# Side-chain swaps in an antibody against EthD

The target is the ethyl tert-butyl ether degradation protein EthD: MYRLTVLYPPPVDPDHFRTYYEEKHLPLARRLPNLRAMTYSLAVTGLARESPYFAIWAADFESAEVMQEALDSAVGRQLTADVPNYATGGALILHYPLHND

The starting binder is an antibody Fv: VH: DVQLQESGPSLVKPSQTLSLTCSVTGDISDFRYWSWIRKFPGNRLEYMGFVTSRGAPLYNPSLKSRISITRDTSKNQYYLDLNSVTTEDTATYYCANLQLGYWGQGTLVTVSA VL: DIVLTQSPATLSVTPGNSVSLSCRASQSVFFALHWYQQKSHESPRLLIKYADERVSGIPSRFSGSGSGTDFTLSINSVETEDFGMYFCQQAFYIPFTFGGGTKLEIK

This is the structural model for those sequences.
Amino acid sequence: MYRLTVLYPPPVDPDHFRTYYEEKHLPLARRLPNLRAMTYSLAVTGLARESPYFAIWAADFESAEVMQEALDSAVGRQLTADVPNYATGGALILHYPLHND
Amino acid sequence: DVQLQESGPSLVKPSQTLSLTCSVTGDISDFRYWSWIRKFPGNRLEYMGFVTSRGAPLYNPSLKSRISITRDTSKNQYYLDLNSVTTEDTATYYCANLQLGYWGQGTLVTVSA
Amino acid sequence: DIVLTQSPATLSVTPGNSVSLSCRASQSVFFALHWYQQKSHESPRLLIKYADERVSGIPSRFSGSGSGTDFTLSINSVETEDFGMYFCQQAFYIPFTFGGGTKLEIK
Repeated sequence: MYRLTVLYPPPVDPDHFRTYYEEKHLPLARRLPNLRAMTYSLAVTGLARESPYFAIWAADFESAEVMQEALDSAVGRQLTADVPNYATGGALILHYPLHND
Repeated sequence: DVQLQESGPSLVKPSQTLSLTCSVTGDISDFRYWSWIRKFPGNRLEYMGFVTSRGAPLYNPSLKSRISITRDTSKNQYYLDLNSVTTEDTATYYCANLQLGYWGQGTLVTVSA
Repeated sequence: DIVLTQSPATLSVTPGNSVSLSCRASQSVFFALHWYQQKSHESPRLLIKYADERVSGIPSRFSGSGSGTDFTLSINSVETEDFGMYFCQQAFYIPFTFGGGTKLEIK
């Protein structure tokens, strides 16, 4: 399994982020081709110190190649274009293989 | 059918505040970011910042101590204030919505003694 | 901030010939790159949005390509009305940023 993760630093308008993200962005994200799982949180808390991130999103794909095909799809392009409509604090985008124990 | 129009002085003296107004007409239902951009002599474009529909600003760090962008929703107007100007602030100023590709006509502001 | 590097700075061309303009981003902006034309005494005019989507009313001789960090604007059979400045703009990371521009001039 291969994971794509997006970490969102605090936006200038958190209420807009929450509303837009859940009502507009996430419905589009659920349409990514070959998506195996998707999770998110808008309540990210630091364990020992204040979290530098406001929100987190993660999606699982069968492989890095499948993830890239999803990002290159029509839905993937629309999703990428939509990020600036809510993420004024930017986005840190990470991808990595998962190892189950 | 959206139109943006800048208005304000064309000449400002050093150390003064440059104040511009953007008037917006047409369907603004999709506007999120109410931006100001300037073009220096020599064609360099600089994104100055924006204000959101809720009044939350984000400014270019190079300007953040001098710049204020505010909005009046009752008049469909938003404003640029740039404090303590120098001759290096001489530029053509545009109001714009970069997400939707709308630009005003631009207004040349010269900073000169 | 994302730095966009446009090359060449100046491009001289005889009308009827074709040209390509380059824009390189300091980090990936995915497909979120726009191309503008600006003629003397005019505001910027959006030609191509999201790397390859021609805006309605823009002549078909304009096309865009690329993704990630490398982007190209192509003009097939340049016409005299095409001379002026061309800017790229990234539209993913706020604040949005612009390239330094390419001047297209008559040879």

The site spans target loop residues V12, D13 and T88, helical residues around H16 and from R77 to Y86, and I93 on a strand. Numbering is sequential along each chain, rather than following an antibody scheme.

All structures and binding effects here come from computation, not from experiment. Each design is built on and compared with the current lead, initially the starting Fv.

## The CDR-L1 loop

In which direction does light-chain F31D push predicted binding? Sharply downward. The phenylalanine lies against target D72 and R77, whereas the aspartate variant yields no reliable model of the complex. Losing the ring and placing a negative charge near target D72 could both contribute.

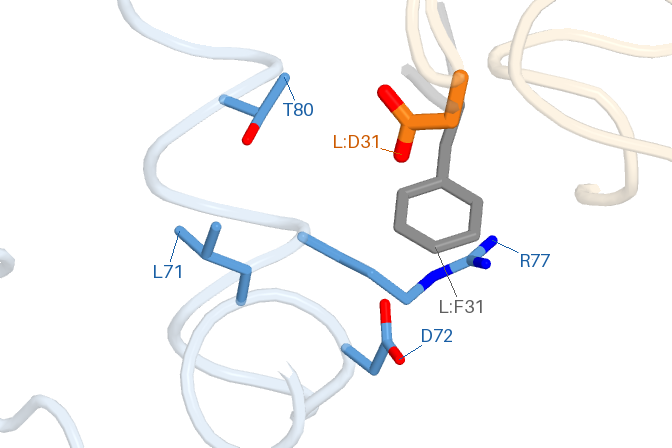
Light-chain F31D is laid onto the earlier pose near target D72 and R77, with the old side chain gray, the new one orange and target residues blue. Dashes in these pictures mark polar contacts in a single prediction; some don't hold up in repeat predictions, and the text doesn't count them.

Should light-chain F30H be avoided? Yes, predicted binding drops steeply. The phenylalanine rests on target T80 and I93, and with histidine the antibody cannot be placed with confidence. This patch probably suits a nonpolar ring better than a smaller, polar one.

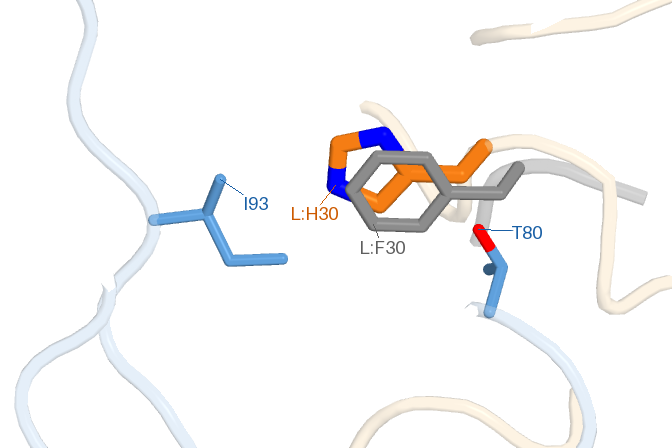
Light-chain F30H is shown with target T80 and I93.

## The heavy-chain loops and CDR-L3

If we make heavy-chain P57R, do we lose affinity? No, a gain is predicted, and this design becomes the current lead. Both residues only graze target V12, although heavy-chain R32 picks up a contact with target N85. Removing proline may let the loop settle differently, but the local contacts offer no explanation.

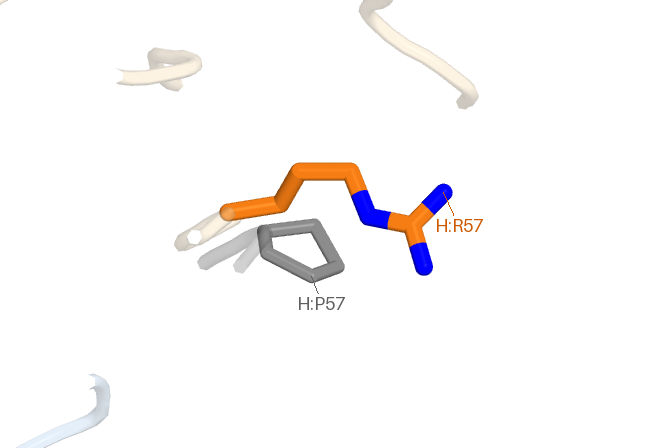
Heavy-chain P57R is shown with no target residue close enough to draw.

With heavy-chain Y33F + F50T, does the binder hold the target any differently? Yes, it is predicted to lose much of its hold. Heavy-chain Y33 hydrogen-bonds to the target P84 backbone and packs against target P84 and T88, while heavy-chain F50 also covers that threonine. Removing a hydroxyl and a ring together leaves no trustworthy pose, and neither swap can be blamed individually.

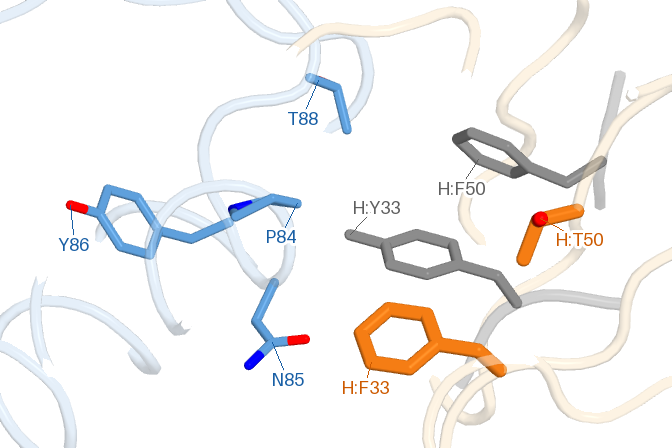
Heavy-chain Y33F + F50T is shown with target P84, N85, Y86 and T88.

Which way does light-chain A91P move predicted binding? Downward. Alanine and proline both just brush target P84, and light-chain F92 even gains contact with it. The contacts do not explain the drop; proline may strain the loop.

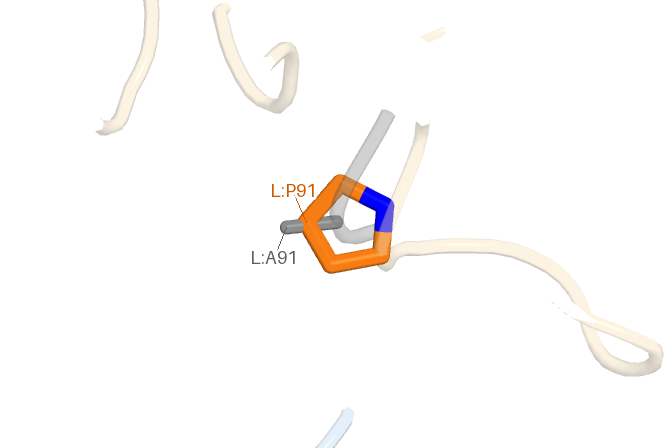
Light-chain A91P is shown with no target residue close enough to draw.

Is heavy-chain R54Y + R57K one to avoid? Yes, modelled binding falls. Tyrosine keeps the packing on target D13 and H16 but cannot make arginine's salt bridge to the aspartate. Lysine 57 stays peripheral, and heavy-chain R32 leaves target Y20. The lost charge pair is a plausible cause, though it is not tested alone.

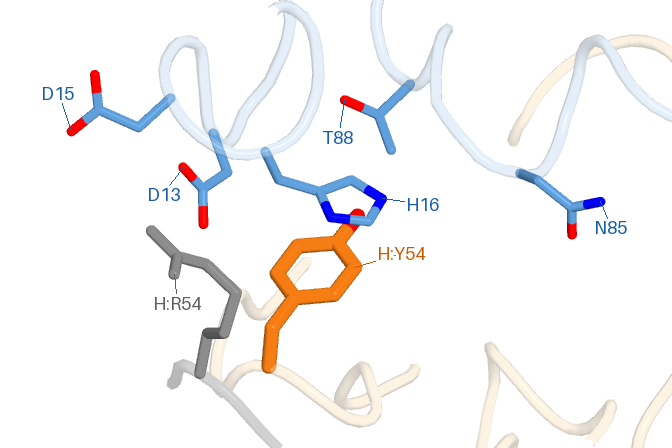
Heavy-chain R54Y is shown with target D13, D15 and H16.

## Around target R77 and V12

Does light-chain D52Q + E53K cost affinity? Yes, it is predicted to fall. Both acids form salt bridges with target R77. Glutamine offers only a hydrogen bond, and lysine makes no lasting contact, suggesting that the arginine prefers negatively charged neighbors.

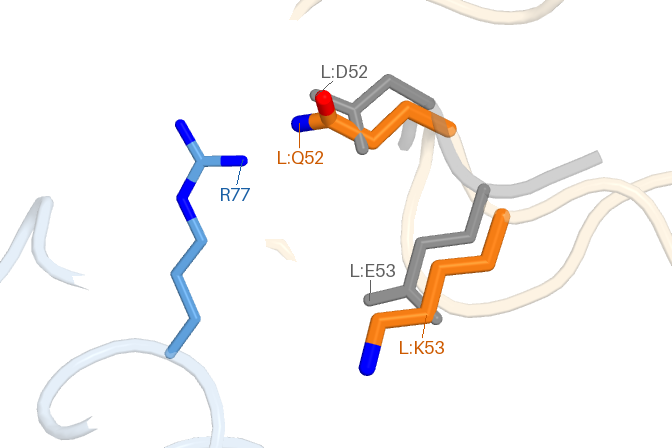
Light-chain D52Q + E53K is shown with target R77.

Does heavy-chain L58W change the binder's grip? Not really; the prediction is about the same, so the current lead stays. Leucine touches target V12 and T88, while tryptophan touches only the valine. Its larger nonpolar surface may make up the difference.

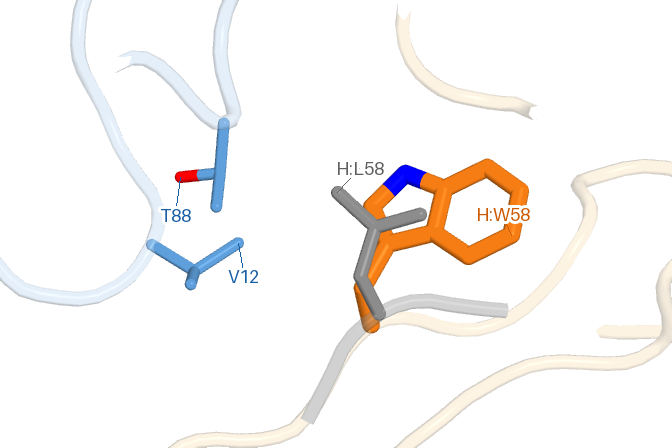
Heavy-chain L58W is shown with target V12 and T88.

In which direction does light-chain F31Y + Y93R push binding? Far downward, by prediction. Tyrosine 31 keeps the packing on target D72 and R77 and adds a hydrogen bond to the aspartate. Arginine 93 gives up a faint contact with target A91. Farther away, heavy-chain R32 loses target Y20 and N85, and heavy-chain Q99 loses its hydrogen bond to target N85. Either swap might be unsettling the wider interface.

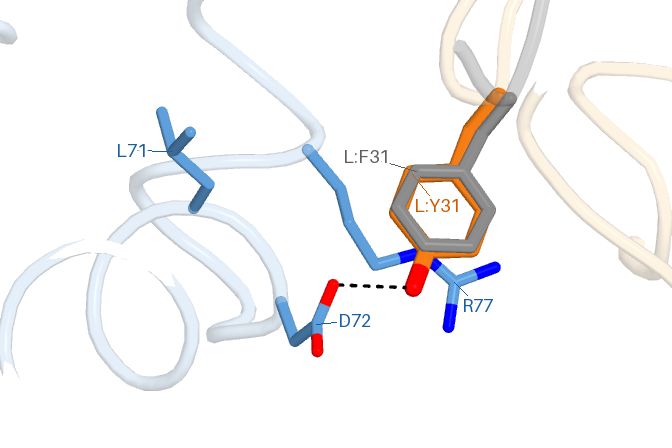
Light-chain F31Y is shown with target L71, D72 and R77.

Should heavy-chain A56Y be avoided? Not necessarily; it is predicted to be neutral and is not carried forward. Both side chains lie against target V12 and D13, so the ring appears to fit without adding anything useful.

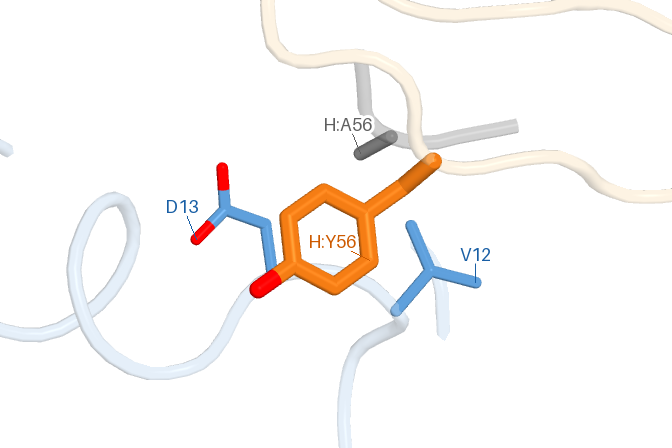
Heavy-chain A56Y is shown with target V12 and D13.

## The surface from target T80 to T88

If we make light-chain I94Y, do we lose affinity? No, predicted affinity rises, and this becomes the current lead. Isoleucine touches only target T88. Tyrosine also packs on target P84 and hydrogen-bonds to its backbone, a reach that probably explains the gain. Heavy-chain R54 adds a salt bridge to target D15. In exchange, heavy-chain Y33 loses its bond to target P84, light-chain F96 leaves that proline, and heavy-chain R32 leaves target N85.

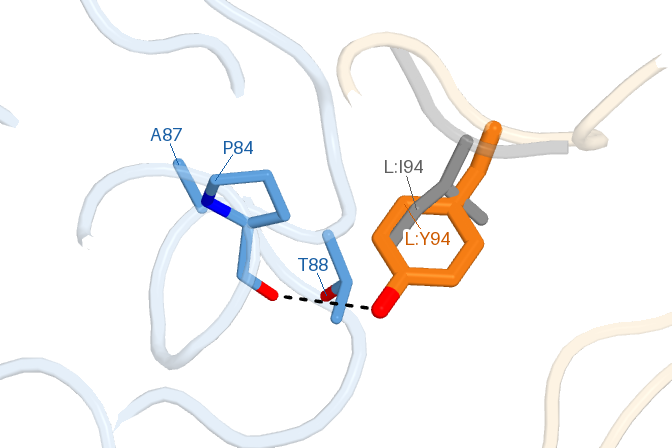
Light-chain I94Y is shown with target P84, A87 and T88.

With heavy-chain R57Q + light-chain F30Q, does the binder hold on differently? Yes, its modelled hold is much weaker. Position 57 still skims target V12, and glutamine 30 still meets target T80 and I93. Despite new polar contacts elsewhere, packing is lost between light-chain F92 and target T80, light-chain Y94 and target P84, and heavy-chain R54 and target D13. The result resembles light-chain F30H, making polarity at position 30 the likelier problem.

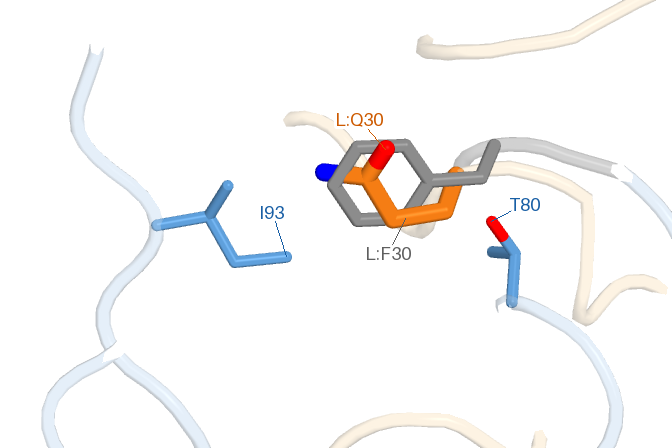
Light-chain F30Q is shown with target T80 and I93.

Where does heavy-chain A56N + light-chain Y94L send predicted binding? Steeply downward. Asparagine keeps alanine's contacts and adds a hydrogen bond to target D13. Leucine retains target T88 but loses both packing and bonding to target P84. Heavy-chain Y33 and light-chain F96 return to that proline, while heavy-chain F50 leaves target T88. Losing the tyrosine probably matters, although the asparagine may share responsibility.

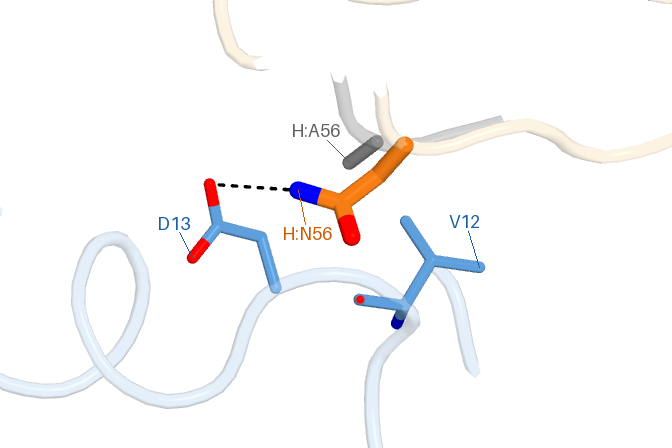
Heavy-chain A56N is shown with target V12 and D13.

Should heavy-chain L58N be avoided? Yes, binding is expected to drop. Like tryptophan, asparagine keeps target V12 and loses target T88, so that loss alone cannot explain the outcome. A small polar amide is probably a poorer partner for the valine.

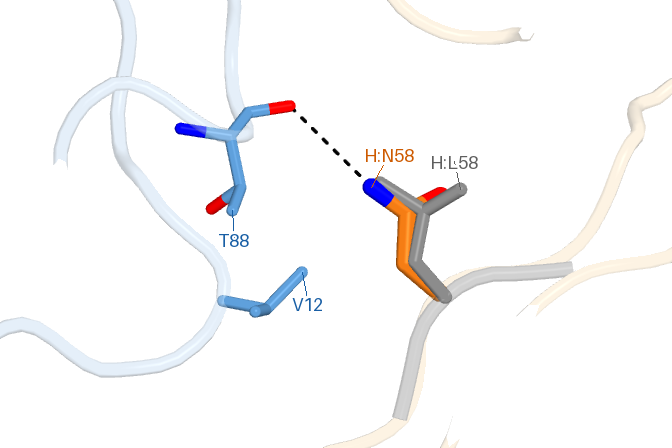
Heavy-chain L58N is shown with target V12 and T88.

## The helices bearing target H16 and T80

Does heavy-chain R32Y + Q99N cost affinity? No, predicted affinity is about level, and the current lead stays. Position 32 trades packing on target Y20 for packing on target H16 and a hydrogen bond to target D13. The shorter amide at 99 still bonds to target N85, and light-chain F96 regains target P84.

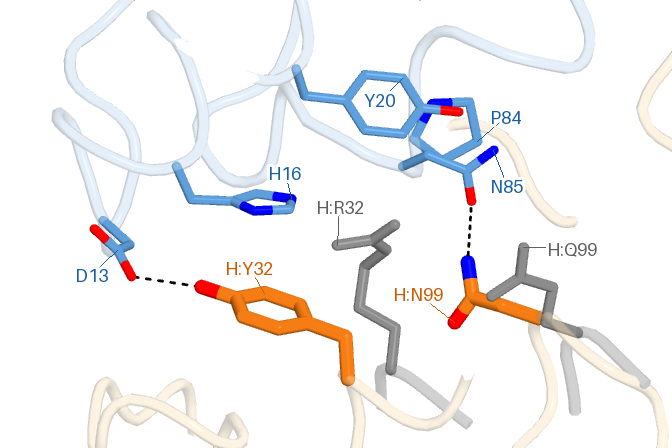
Heavy-chain R32Y + Q99N is shown with target D13, H16, Y20 and N85.

Does heavy-chain R32Y alone alter the hold? Not appreciably in the prediction, and it is not kept. Tyrosine makes the same exchange of partners, while heavy-chain L58 slips off target T88. With both designs neutral, heavy-chain Q99N also appears to matter little.

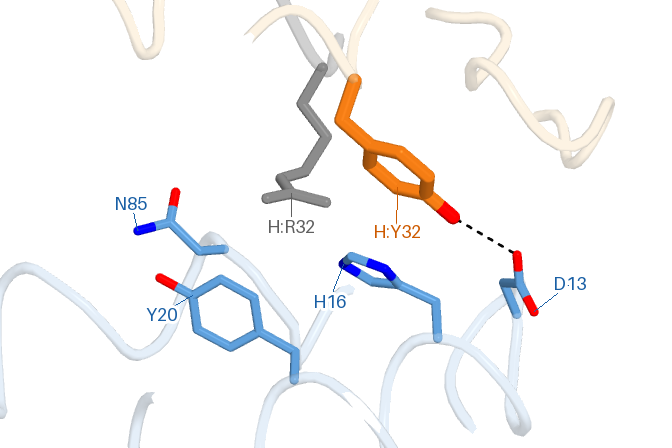
Heavy-chain R32Y is shown with target D13, H16 and Y20.

In which direction does heavy-chain T52S + light-chain A32V push predicted binding? Upward, making this the current lead. Neither residue at 52 contacts the target steadily. Valine 32 lightly touches target T80 and A81, which alanine does not, and neighboring light-chain F31 now packs on both. Heavy-chain R54 gains target H16 but loses its bridge to target D15, and heavy-chain A56 leaves target V12. Snugger helix packing may explain the gain, though the two swaps are not separated.

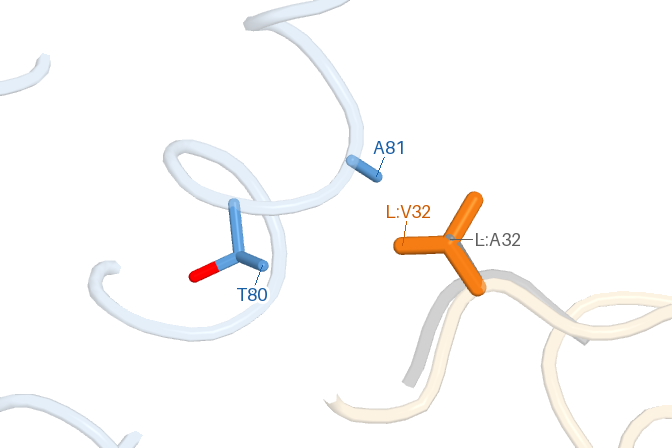
Light-chain A32V is shown with target T80 and A81.

## The whole interface

The best design carries heavy-chain T52S + P57R and light-chain A32V + I94Y. It has a confidently modelled interface and is predicted to bind far better than the start.

Its sequence is: VH: DVQLQESGPSLVKPSQTLSLTCSVTGDISDFRYWSWIRKFPGNRLEYMGFVSSRGARLYNPSLKSRISITRDTSKNQYYLDLNSVTTEDTATYYCANLQLGYWGQGTLVTVSA VL: DIVLTQSPATLSVTPGNSVSLSCRASQSVFFVLHWYQQKSHESPRLLIKYADERVSGIPSRFSGSGSGTDFTLSINSVETEDFGMYFCQQAFYYPFTFGGGTKLEIK

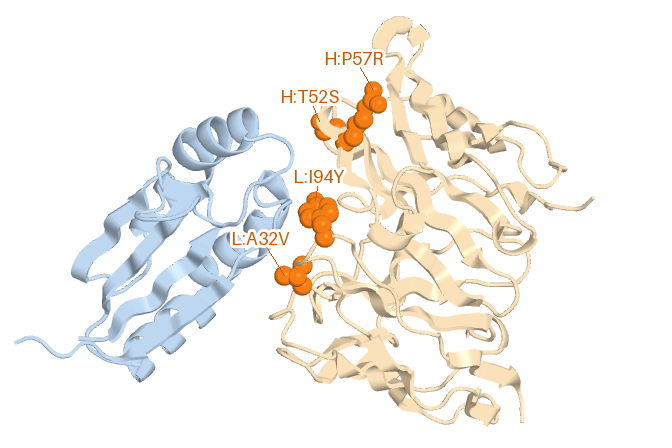
The final complex shows the target in pale blue, the binder in pale orange and the changed side chains as orange spheres.

The predictions favor aromatic cover over the target surface from R77 to I93. That means phenylalanines at light-chain 30, 31 and 92, and a tyrosine at light-chain 94 that reaches the target P84 backbone. Heavy-chain Y33 and F50 appear worth keeping as a pair.

On the flanks, they favor complementary charges: acids at light-chain 52 and 53 facing target R77, and arginine at heavy-chain 54 facing target D13. Target V12 prefers a sizable nonpolar side chain at heavy-chain 58. Arginine at heavy-chain 57 is favored over proline, as is the pairing of heavy-chain S52 with light-chain V32, while heavy-chain 32, 56 and 99 allow some variation.

The predictions argue against polar replacements at light-chain 30 or heavy-chain 58, aspartate at light-chain 31, proline at light-chain 91, and stripping away the flanking charges. An extra hydrogen bond is no guarantee of improvement when packing is lost elsewhere.